# Tuning an antibody Fv against a winged helix DNA-binding protein

The target is a winged helix DNA-binding protein from Sphingobium phenoxybenzoativorans.

Target sequence: MDSISREGGDGDRRSKIFTDGEGSNLALVARRLLKESDLRGAFFGPASFSDPAWHILLDLFVAAAERKRVSVSSLCVAARVPSSTALRWIKHLTDAGLIGRTADHEDRRRFFIHIEPQAFADMAAYLARISGGTSPVTQEMAAPRQG

Starting Fv, numbered sequentially along each chain: VH: EVQLVQSGPELKKPGASVKVSCKASGYNLTKHMINWVRQAPGQGLEWMGWISLKGGLLTYADDFKGRFVFSLDTSVSTAYLQISSLKAEDTAVYYCERSNKRGNWGQGTLVTVSS VL: DIQVTQSPSSLSASVGDRVTITCITSTDIYYPENWYQQKPGKVPKLLISGGYSRQPGVPSRFSGSGSGTDFTLTISSLQPEDVATYYCLQRFLLLRTFGQGTKVEIK

Structure prediction before any mutation:
């Protein structure tokens, strides 16, 4: 992970402005990774390439970028493993501070899961890095405009 | 213990520039987002934006796009806020804050812009 | 962008009174909000994170509740040391918006 360049200081680091349009573009990258993971499972067997924590983070990143809420049950499906295994990973990611939960104001027994802000920023940086091949910060500035 | 120590108060004339520093101790600055927050005299808190080293990313709140520039120097674990073309309404206390569950705040830097 | 309305802007109450401060957002927010206390001349201090998690050392008389668009900070029994200005912070993805603050005073 490359560091942000400092402007007008001692270190020569470049900062990239993050916008909502860039979030939407990176969500497309995240969706592609999820599709590629499913395709890999179809070719070589899903059990050999199970990565529920990664699938959970990617799904939550997409949901956040699209301003959608994710229920626990929906997230278990997105994890692509049995529900008991998915719940264990959701707890692990929660304990690690990467995801959190919010009570549903319509039904107090229901919770929505969200990606935490630092984890969202880290995922955005990661997705930007891999989407450009060499992934210089300037490639994020060229992301397509969103309407 | 994590501490954010900011530079001392500044007295400036309109049109000048100022650079506020925020030095982190007790952790690697590259592991967190740093938020900047303004508080004009007698007024509330105003979020200005954040900068993150890990992703090479930053964001400015709408009212702070333009004359306000965030930067970082990892070699000295210091975040900076630079304000150019200072106006009287820029008179405020400027805080840095680490984006974490503990809510670590710098002590604030008073910038006074007066003719 | 999300607008936040914090109410009341100020209040005066007696020691022992129940005090309620409300923040309402213009749309459902994705993340639970934070609550901050700022005593005169001091830096802000995080009281409640994630909507309801009190920070270490914060008295149990402080509680946060709510979700969606309506969030509340409650002081169950106001004490003299609680004189301060209180702020909610709404978080939406990487964007932040403070409420305008509520100044709490003792009668």
């Amino acid at each position: 992970m490359d560091s942000i360049s400092r402007e007008g200081g001692d270190g020569d680091r470049r900062s990239k402005i993050f916008t909502d349009g860039e979030g939407s573009n990176l969500a497309l990258v995240a969706r592609r990774l999820l599709k590629e993971s499913d395709l890999r499972g179809a070719f070589f067997g899903p059990a050999s390439f199970s990565d529920p924590a990664w699938h959970i983070l990617l799904d939550l990143f997409v949901a956040a970028a699209e301003r959608k809420r994710v229920s626990v049950s929906s997230l278990c499906v997105a994890a692509r493993v049995p529900s008991s295994t998915a719940l264990r990973w959701i707890k692990h990611l929660t304990d690690a501070g990467l995801i959190g939960r919010t009570a549903d104001h319509e039904d107090r027994r229901r919770f929505f899961i969200h990606i935490e802000p630092q984890a969202f920023a880290d995922m955005a940086a990661y997705l930007a890095r891999i989407s450009g091949g060499t992934s210089p910060v300037t490639q994020e500035m060229a992301a397509p405009r969103q309407g | 213990e994590v501490q954010l120590v900011q530079s001392g108060p500044e007295l400036k004339k309109p049109g000048a520039s100022v650079k506020v520093s925020c030095k982190a101790s007790g952790y690697n600055l590259t592991k967190h987002m740093i938020n900047w927050v303004r508080q004009a005299p007698g007024q509330g808190l105003e979020w200005m934006g954040w900068i993150s080293l890990k992703g090479g990313l930053l964001t400015y709140a709408d009212d702070f796009k333009g004359r306000f520039v965030f930067s970082l120097d990892t070699s000295v674990s210091t975040a900076y806020l630079q304000i150019s073309s200072l106006k009287a309404e820029d008179t405020a206390v400027y805080y840095c804050e680490r984006s974490n569950k503990r809510g670590n705040w710098g002590q604030g830097t008073l910038v006074t812009v007066s003719s | 962008d999300i607008q936040v309305t914090q109410s009341p802007s100020s209040l005066s109450a007696s020691v022992g009174d129940r005090v309620t401060i409300t923040c309402i957002t213009s749309t459902d927010i994705y993340y639970p909000e934070n609550w901050y206390q700022q005593k005169p001349g001091k830096v802000p201090k995080l009281l409640i994170s994630g909507g309801y998690s009190r920070q270490p050392g914060v008295p149990s008389r402080f509680s946060g509740s709510g979700s969606g668009t309506d969030f509340t900070l409650t002081i169950s029994s106001l004490q003299p040391e609680d004189v301060a200005t209180y702020y909610c912070l709404q978080r939406f993805l990487l964007l932040r918006t403070f409420g305008q603050g509520t100044k709490v005073e003792i009668k």

All structures and binding effects here are predicted by computation, and none is measured.

## The heavy-chain loops and the target helix

The first variant combines VH M33→F in CDR-H1 with VH S52→Y in CDR-H2, and predicted binding is stronger. VH F33 keeps methionine's packing on target P117 and Q118 and adds A121, although the backbone hydrogen bond to Q118 now comes from VH K31. Where serine only grazed Q118, VH Y52 lies against Q118, A121 and D122 and hydrogen-bonds to D122. The rings plausibly cover this helix better, but the pose shifts and neither can be credited alone. This becomes the working design.

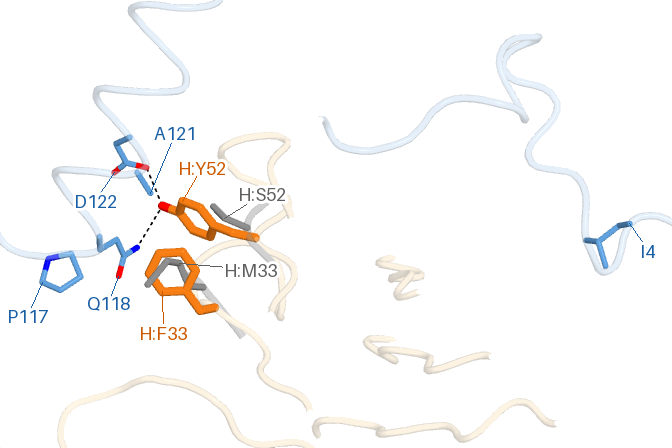
VH M33→F and S52→Y near target P117, Q118, A121 and D122, with old side chains gray, new ones orange and target residues blue. In every panel, a dashed line is a polar contact in that particular model; the text counts only contacts that most of the models share.

With VH F33→L, predicted affinity is essentially unchanged. Leucine holds none of the ring's contacts with target P117, Q118 and A121, and the pose moves. Those contacts appear dispensable, though the working design keeps phenylalanine.

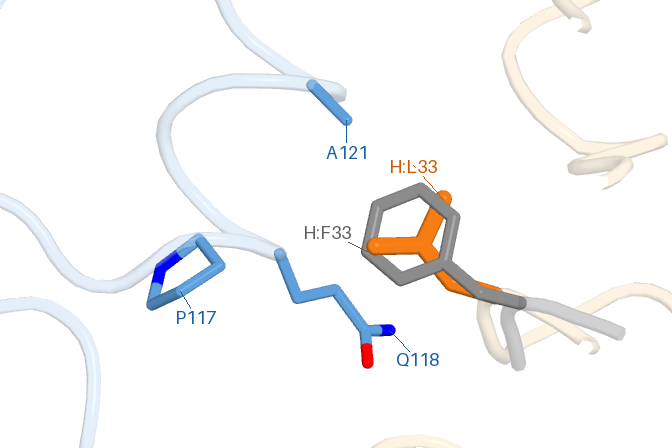
VH F33→L beside target P117, Q118 and A121.

VH G55→A, in CDR-H2, is favored by the calculation. Glycine hardly reached target A125, whereas alanine packs on A121 in an adjusted pose that loses the contact of VL S67 with target H105. The methyl group may fill a small gap or steady the loop. It is carried forward.

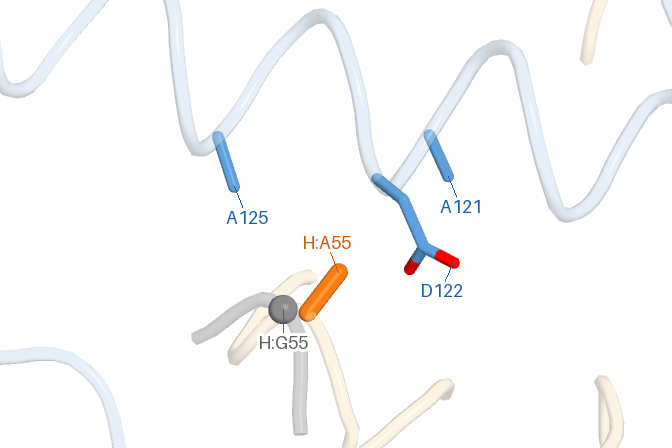
VH G55→A with target A121, D122 and A125.

Combining VH L57→M, VH K101→R and VL S53→N leaves predicted binding about level. VH M57 retains leucine's nonpolar packing on target F18 and A121 but lets go of K16. The other two positions, in CDR-H3 and CDR-L2, have no lasting target contact before or after. Nothing is kept.

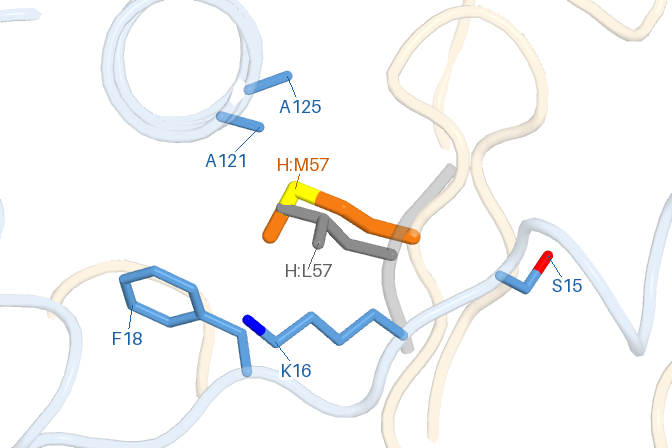
VH L57→M among target K16, F18 and A121.

For VH H32→Q with VH Y52→K, predicted affinity falls sharply. VH position 32 only brushes target Q118 either way. VH K52 still reaches Q118 and A121 and forms a salt bridge with D122, but in the shifted pose VH K54 loses its own bridge to D122 and VH A55 leaves A121. The new lysine may simply displace its neighbor while sacrificing the ring's broad packing. The pair is dropped.

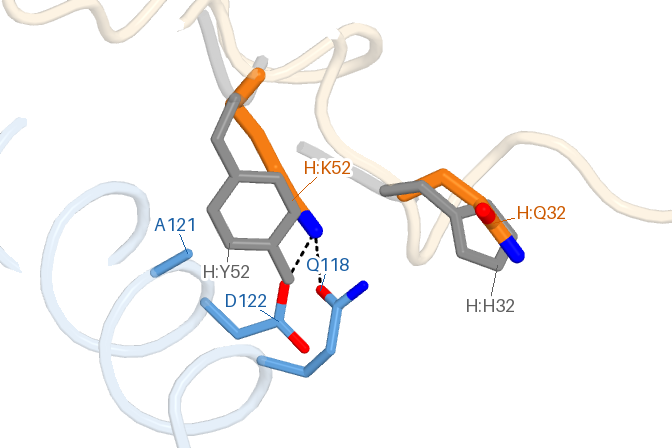
VH Y52→K and H32→Q near target Q118, A121 and D122, with the old binder laid onto the new pose.

The set VH Y52→H, VH L57→E and VL Y30→W is strongly disfavored by the calculation and is discarded. No reliable pose emerges, so the new contacts cannot be read. Three contacting residues change at once: VH Y52 on the target helix, VH L57 on target K16, F18 and A121, and VL Y30 on target A64, H114 and I115. Burying glutamate in leucine's largely nonpolar site could be costly, but that cause is not isolated.

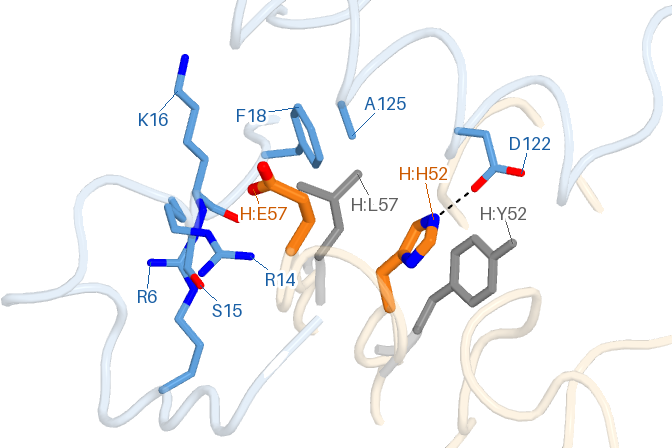
VH L57→E and Y52→H with target K16, F18 and D122.

## Contacts across VH and VL

VH K31→D, VL Y30→T and VL Y52→D together make little difference to predicted binding. VH D31 preserves the hydrogen bond to target Q118, which uses the binder's backbone and so can survive a charge reversal. In CDR-L1, VL T30 gives up tyrosine's packing on target A64 and H114 and its bond to the I115 backbone. VL D52 loses only glancing contacts with target T102 and H105. The working design stands, but VL Y30 looks replaceable.

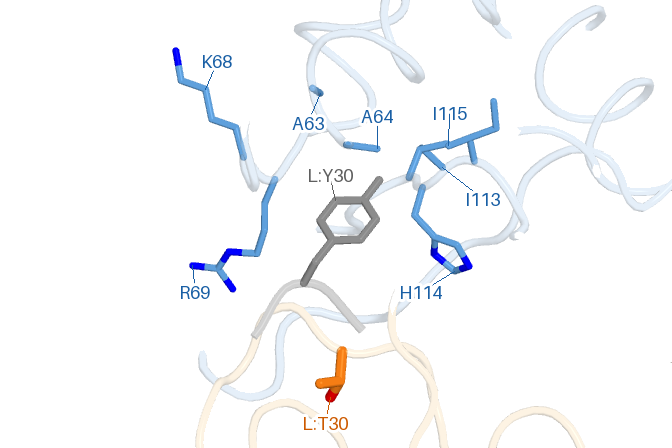
VL Y30→T near target A64, H114 and I115.

Predicted affinity also holds steady with VH K101→R plus VL R91→Y. VH position 101 remains out of contact. In CDR-L3, VL Y91 packs on target P117, where arginine had no stable partner, while VL Y30 moves from target A64 and H114 to R69. Gains and losses may cancel, and neither substitution is adopted.

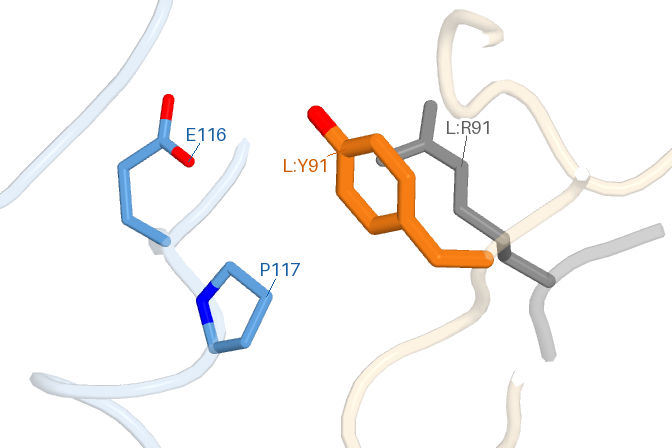
VL R91→Y beside target E116 and P117.

The variant with VH K31→V, VH A55→Y and VL Y52→N has much weaker predicted binding. VH V31 loses the backbone bond to target Q118, and VL N52 makes no steady contact. VH Y55 trades alanine's contact with target A121 for packing on D122 and A125 and a hydrogen bond to D122. Meanwhile VH Y52 and K54 stop packing on D122, and VH L57 leaves A121. The bulky ring may crowd out its neighbors, though the other substitutions could contribute. All three are set aside.

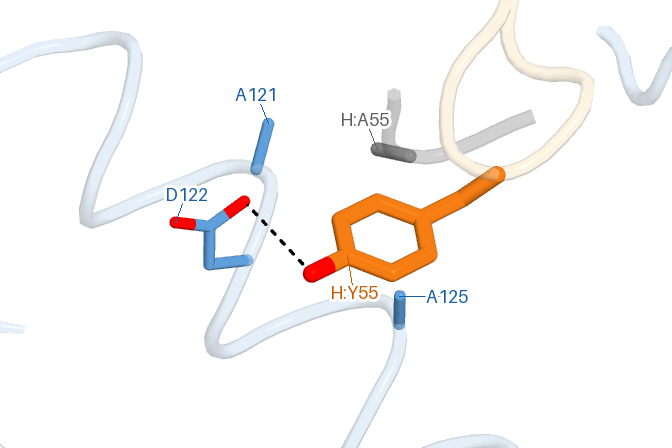
VH A55→Y against target A121, D122 and A125.

VH K31→N, L53→A and L57→M yield no clear change in predicted affinity. VH N31 keeps the backbone bond to target Q118, and VH A53 sheds only marginal contacts with G11 and S15. VH M57 again covers F18 and A121, now reaching P136 and T138 instead of K16. The extra reach brings no evident benefit, and the working design stays.

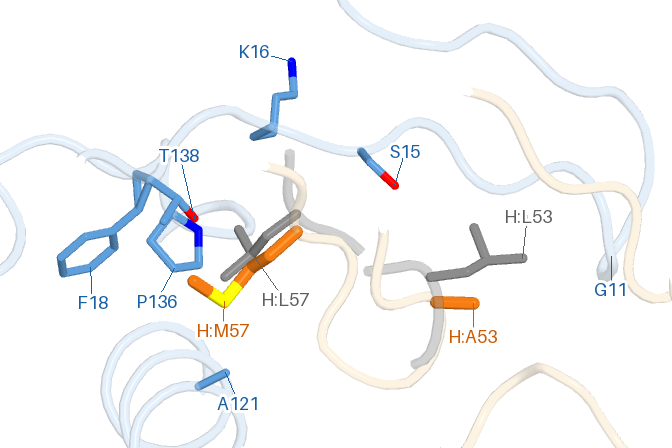
VH L57→M and L53→A with target S15, F18, A121, P136 and T138.

When VH Y52→R, K54→L and A55→Y are combined, predicted affinity drops steeply. VH R52 forms a salt bridge with target D122 but lacks tyrosine's packing along the helix. VH L54 cannot keep lysine's bridge, VH Y55 rests on D122 instead of A121, and VH K31 loses its bond to Q118. Again, a positive charge at VH 52 does not appear to make up for the disrupted cluster. The variant is not retained.

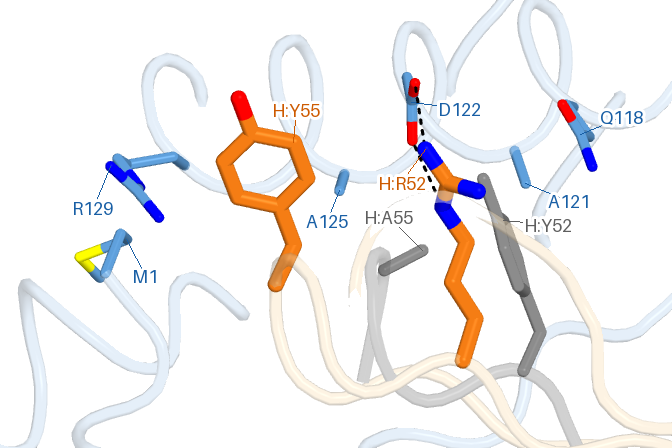
VH Y52→R and A55→Y near target Q118, A121 and D122.

## The light-chain loops and neighboring VH positions

VL F92→Y, in CDR-L3, is neutral in the calculation. Phenylalanine packs on target R67, while tyrosine only skims it and VL Y30 picks up target R69. The added hydroxyl finds no hydrogen-bond partner on the target, and phenylalanine stays.

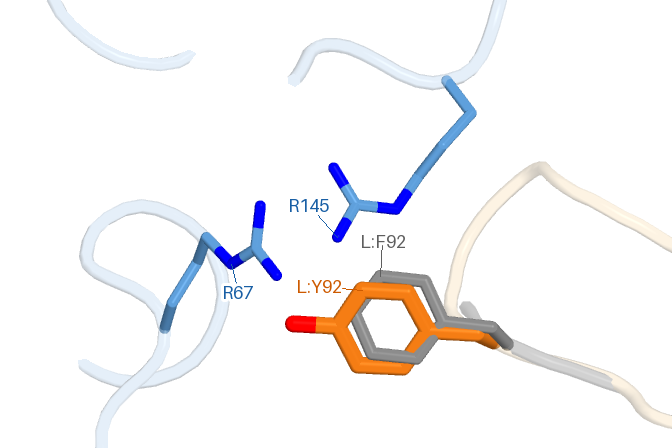
VL F92→Y near target R67, with the old binder laid onto the new pose.

Pairing VH L53→G with VL Y30→N gives roughly the same predicted binding. Glycine loses leucine's faint contacts, and asparagine loses tyrosine's hold on target A64, H114 and I115. As the pose shifts, VL I29 meets target R67 and VH Y52 bonds to Q118, perhaps compensating. Neither substitution is carried forward.

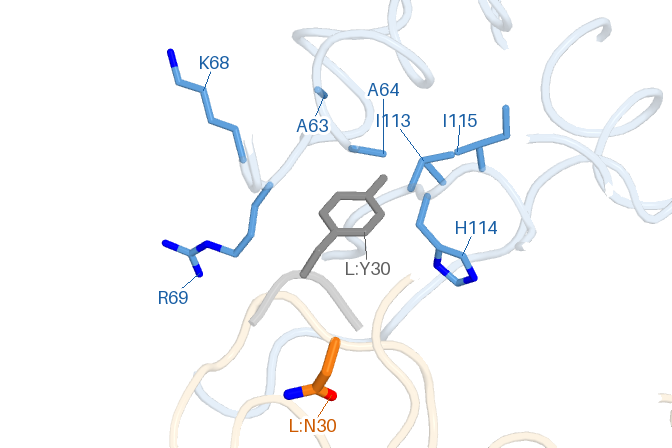
VL Y30→N near target A64, H114 and I115.

On its own, VL R91→Y leaves predicted affinity where it was. This time tyrosine, like arginine, has no steady target contact, so its earlier packing on P117 seems to depend on the pose. VH Y52 gains a bond to target Q118 without clear benefit, and arginine remains.

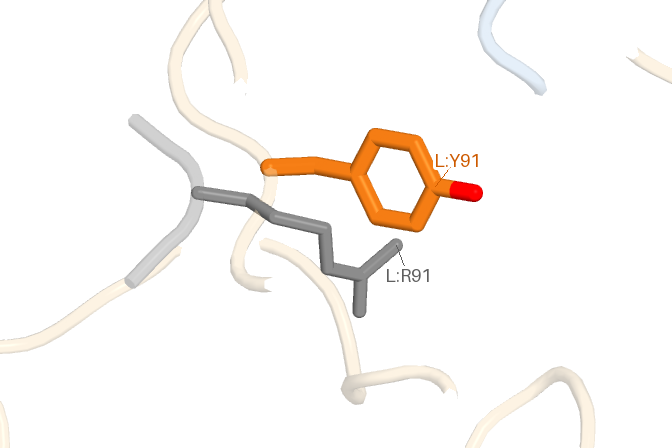
VL R91→Y, with no target residue close enough to be drawn.

With VH H32→S, VL Y30→Q and VL Y31→T, predicted affinity rises. VH S32, like histidine, scarcely meets target Q118. VL Q30 exchanges tyrosine's contacts for packing on target R67 and hydrogen bonds from its own backbone to T102 and H114. VL T31 still packs on H114 and P117 but loses the bond to the I115 backbone.

In the new pose, VL P32 reaches target H114, VL Y52 bonds to the A103 backbone and VH Y52 bonds to Q118, while VH K54 and A55 lose their packing on the helix. Removing two bulky rings may let CDR-L1 settle against the target's strands. All three substitutions enter the working design.

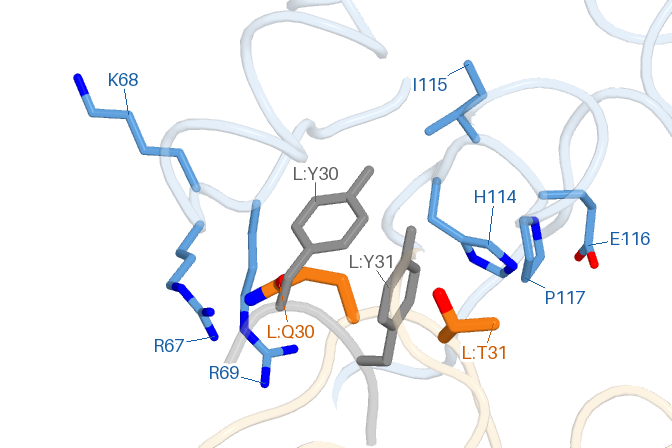
VL Y30→Q and Y31→T with target R67, H114, I115 and P117.

The reversion VH S32→H has no appreciable effect on predicted binding. Either residue sits at the fringe of target Q118. This points to the CDR-L1 pair as the source of the preceding gain, without separating its two members. Serine stays.

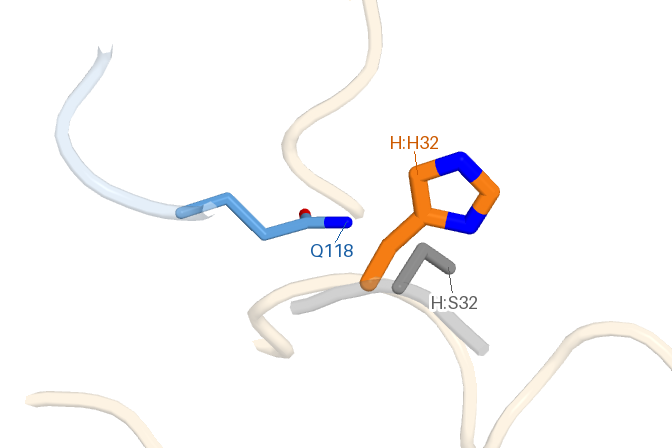
VH S32→H beside target Q118.

Under VH L58→I, VL L93→I and VL R96→G, predicted binding is weaker. VH I58 packs on target S15 and pairs with the K16 and F18 backbone, but loses leucine's contact with I17. VL I93 still covers target A64 and F120, and VL G96 loses a slight touch on P117. The pose shifts, restoring the packing of VH K54 and A55 but breaking the VL Q30 bond to target T102 and a salt bridge from VL R91 to target E116. Altered branching or a more flexible CDR-L3 could be responsible, and the set is dropped.

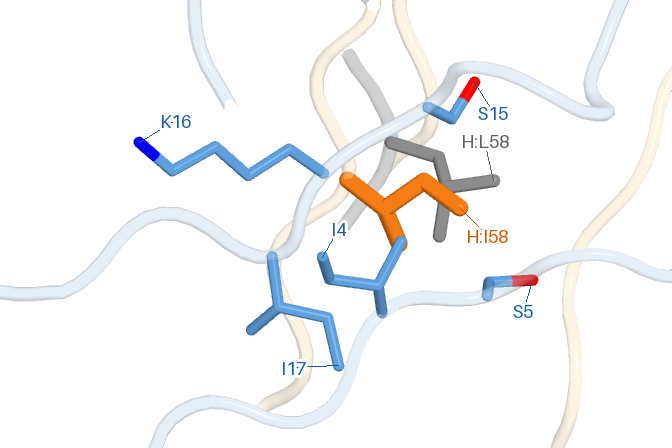
VH L58→I near target S15, K16 and I17.

## The whole interface

The best design overall carries VH H32→S, M33→F, S52→Y and G55→A, with VL Y30→Q and Y31→T. Its predicted binding is much stronger than that of the starting Fv, and its modelled interface is moderately confident.

Final sequence: VH: EVQLVQSGPELKKPGASVKVSCKASGYNLTKSFINWVRQAPGQGLEWMGWIYLKAGLLTYADDFKGRFVFSLDTSVSTAYLQISSLKAEDTAVYYCERSNKRGNWGQGTLVTVSS VL: DIQVTQSPSSLSASVGDRVTITCITSTDIQTPENWYQQKPGKVPKLLISGGYSRQPGVPSRFSGSGSGTDFTLTISSLQPEDVATYYCLQRFLLLRTFGQGTKVEIK

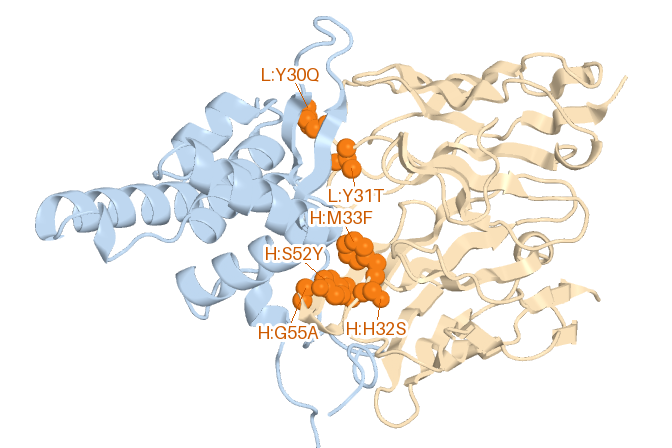
The final complex, with the target pale blue, the binder pale orange and side chains that differ from the start as orange spheres.

On the target helix from P117 to D122, the predictions favor tyrosine at VH 52 for packing and hydrogen bonding, lysine at VH 54 to pair with D122, and a small alanine at VH 55. VH 33 accepts phenylalanine or leucine. Along the target's S15 to F18 loop, they support backbone pairing with CDR-H2, leucine or methionine at VH 57 and leucine at VH 58.

On the light-chain side, the calculation prefers glutamine and threonine together at VL 30 and 31, near target R67, T102 and H114. The leucines at VL 93 and 94 supply nonpolar cover for target A64, F18, F120 and A121.

The predictions argue against replacing the VH Y52 ring with a positive charge, placing a bulky ring at VH 55 or putting an acid at VH 57, although each was tested only alongside other substitutions. Added contacts seem worth little when they displace those that neighboring residues already make.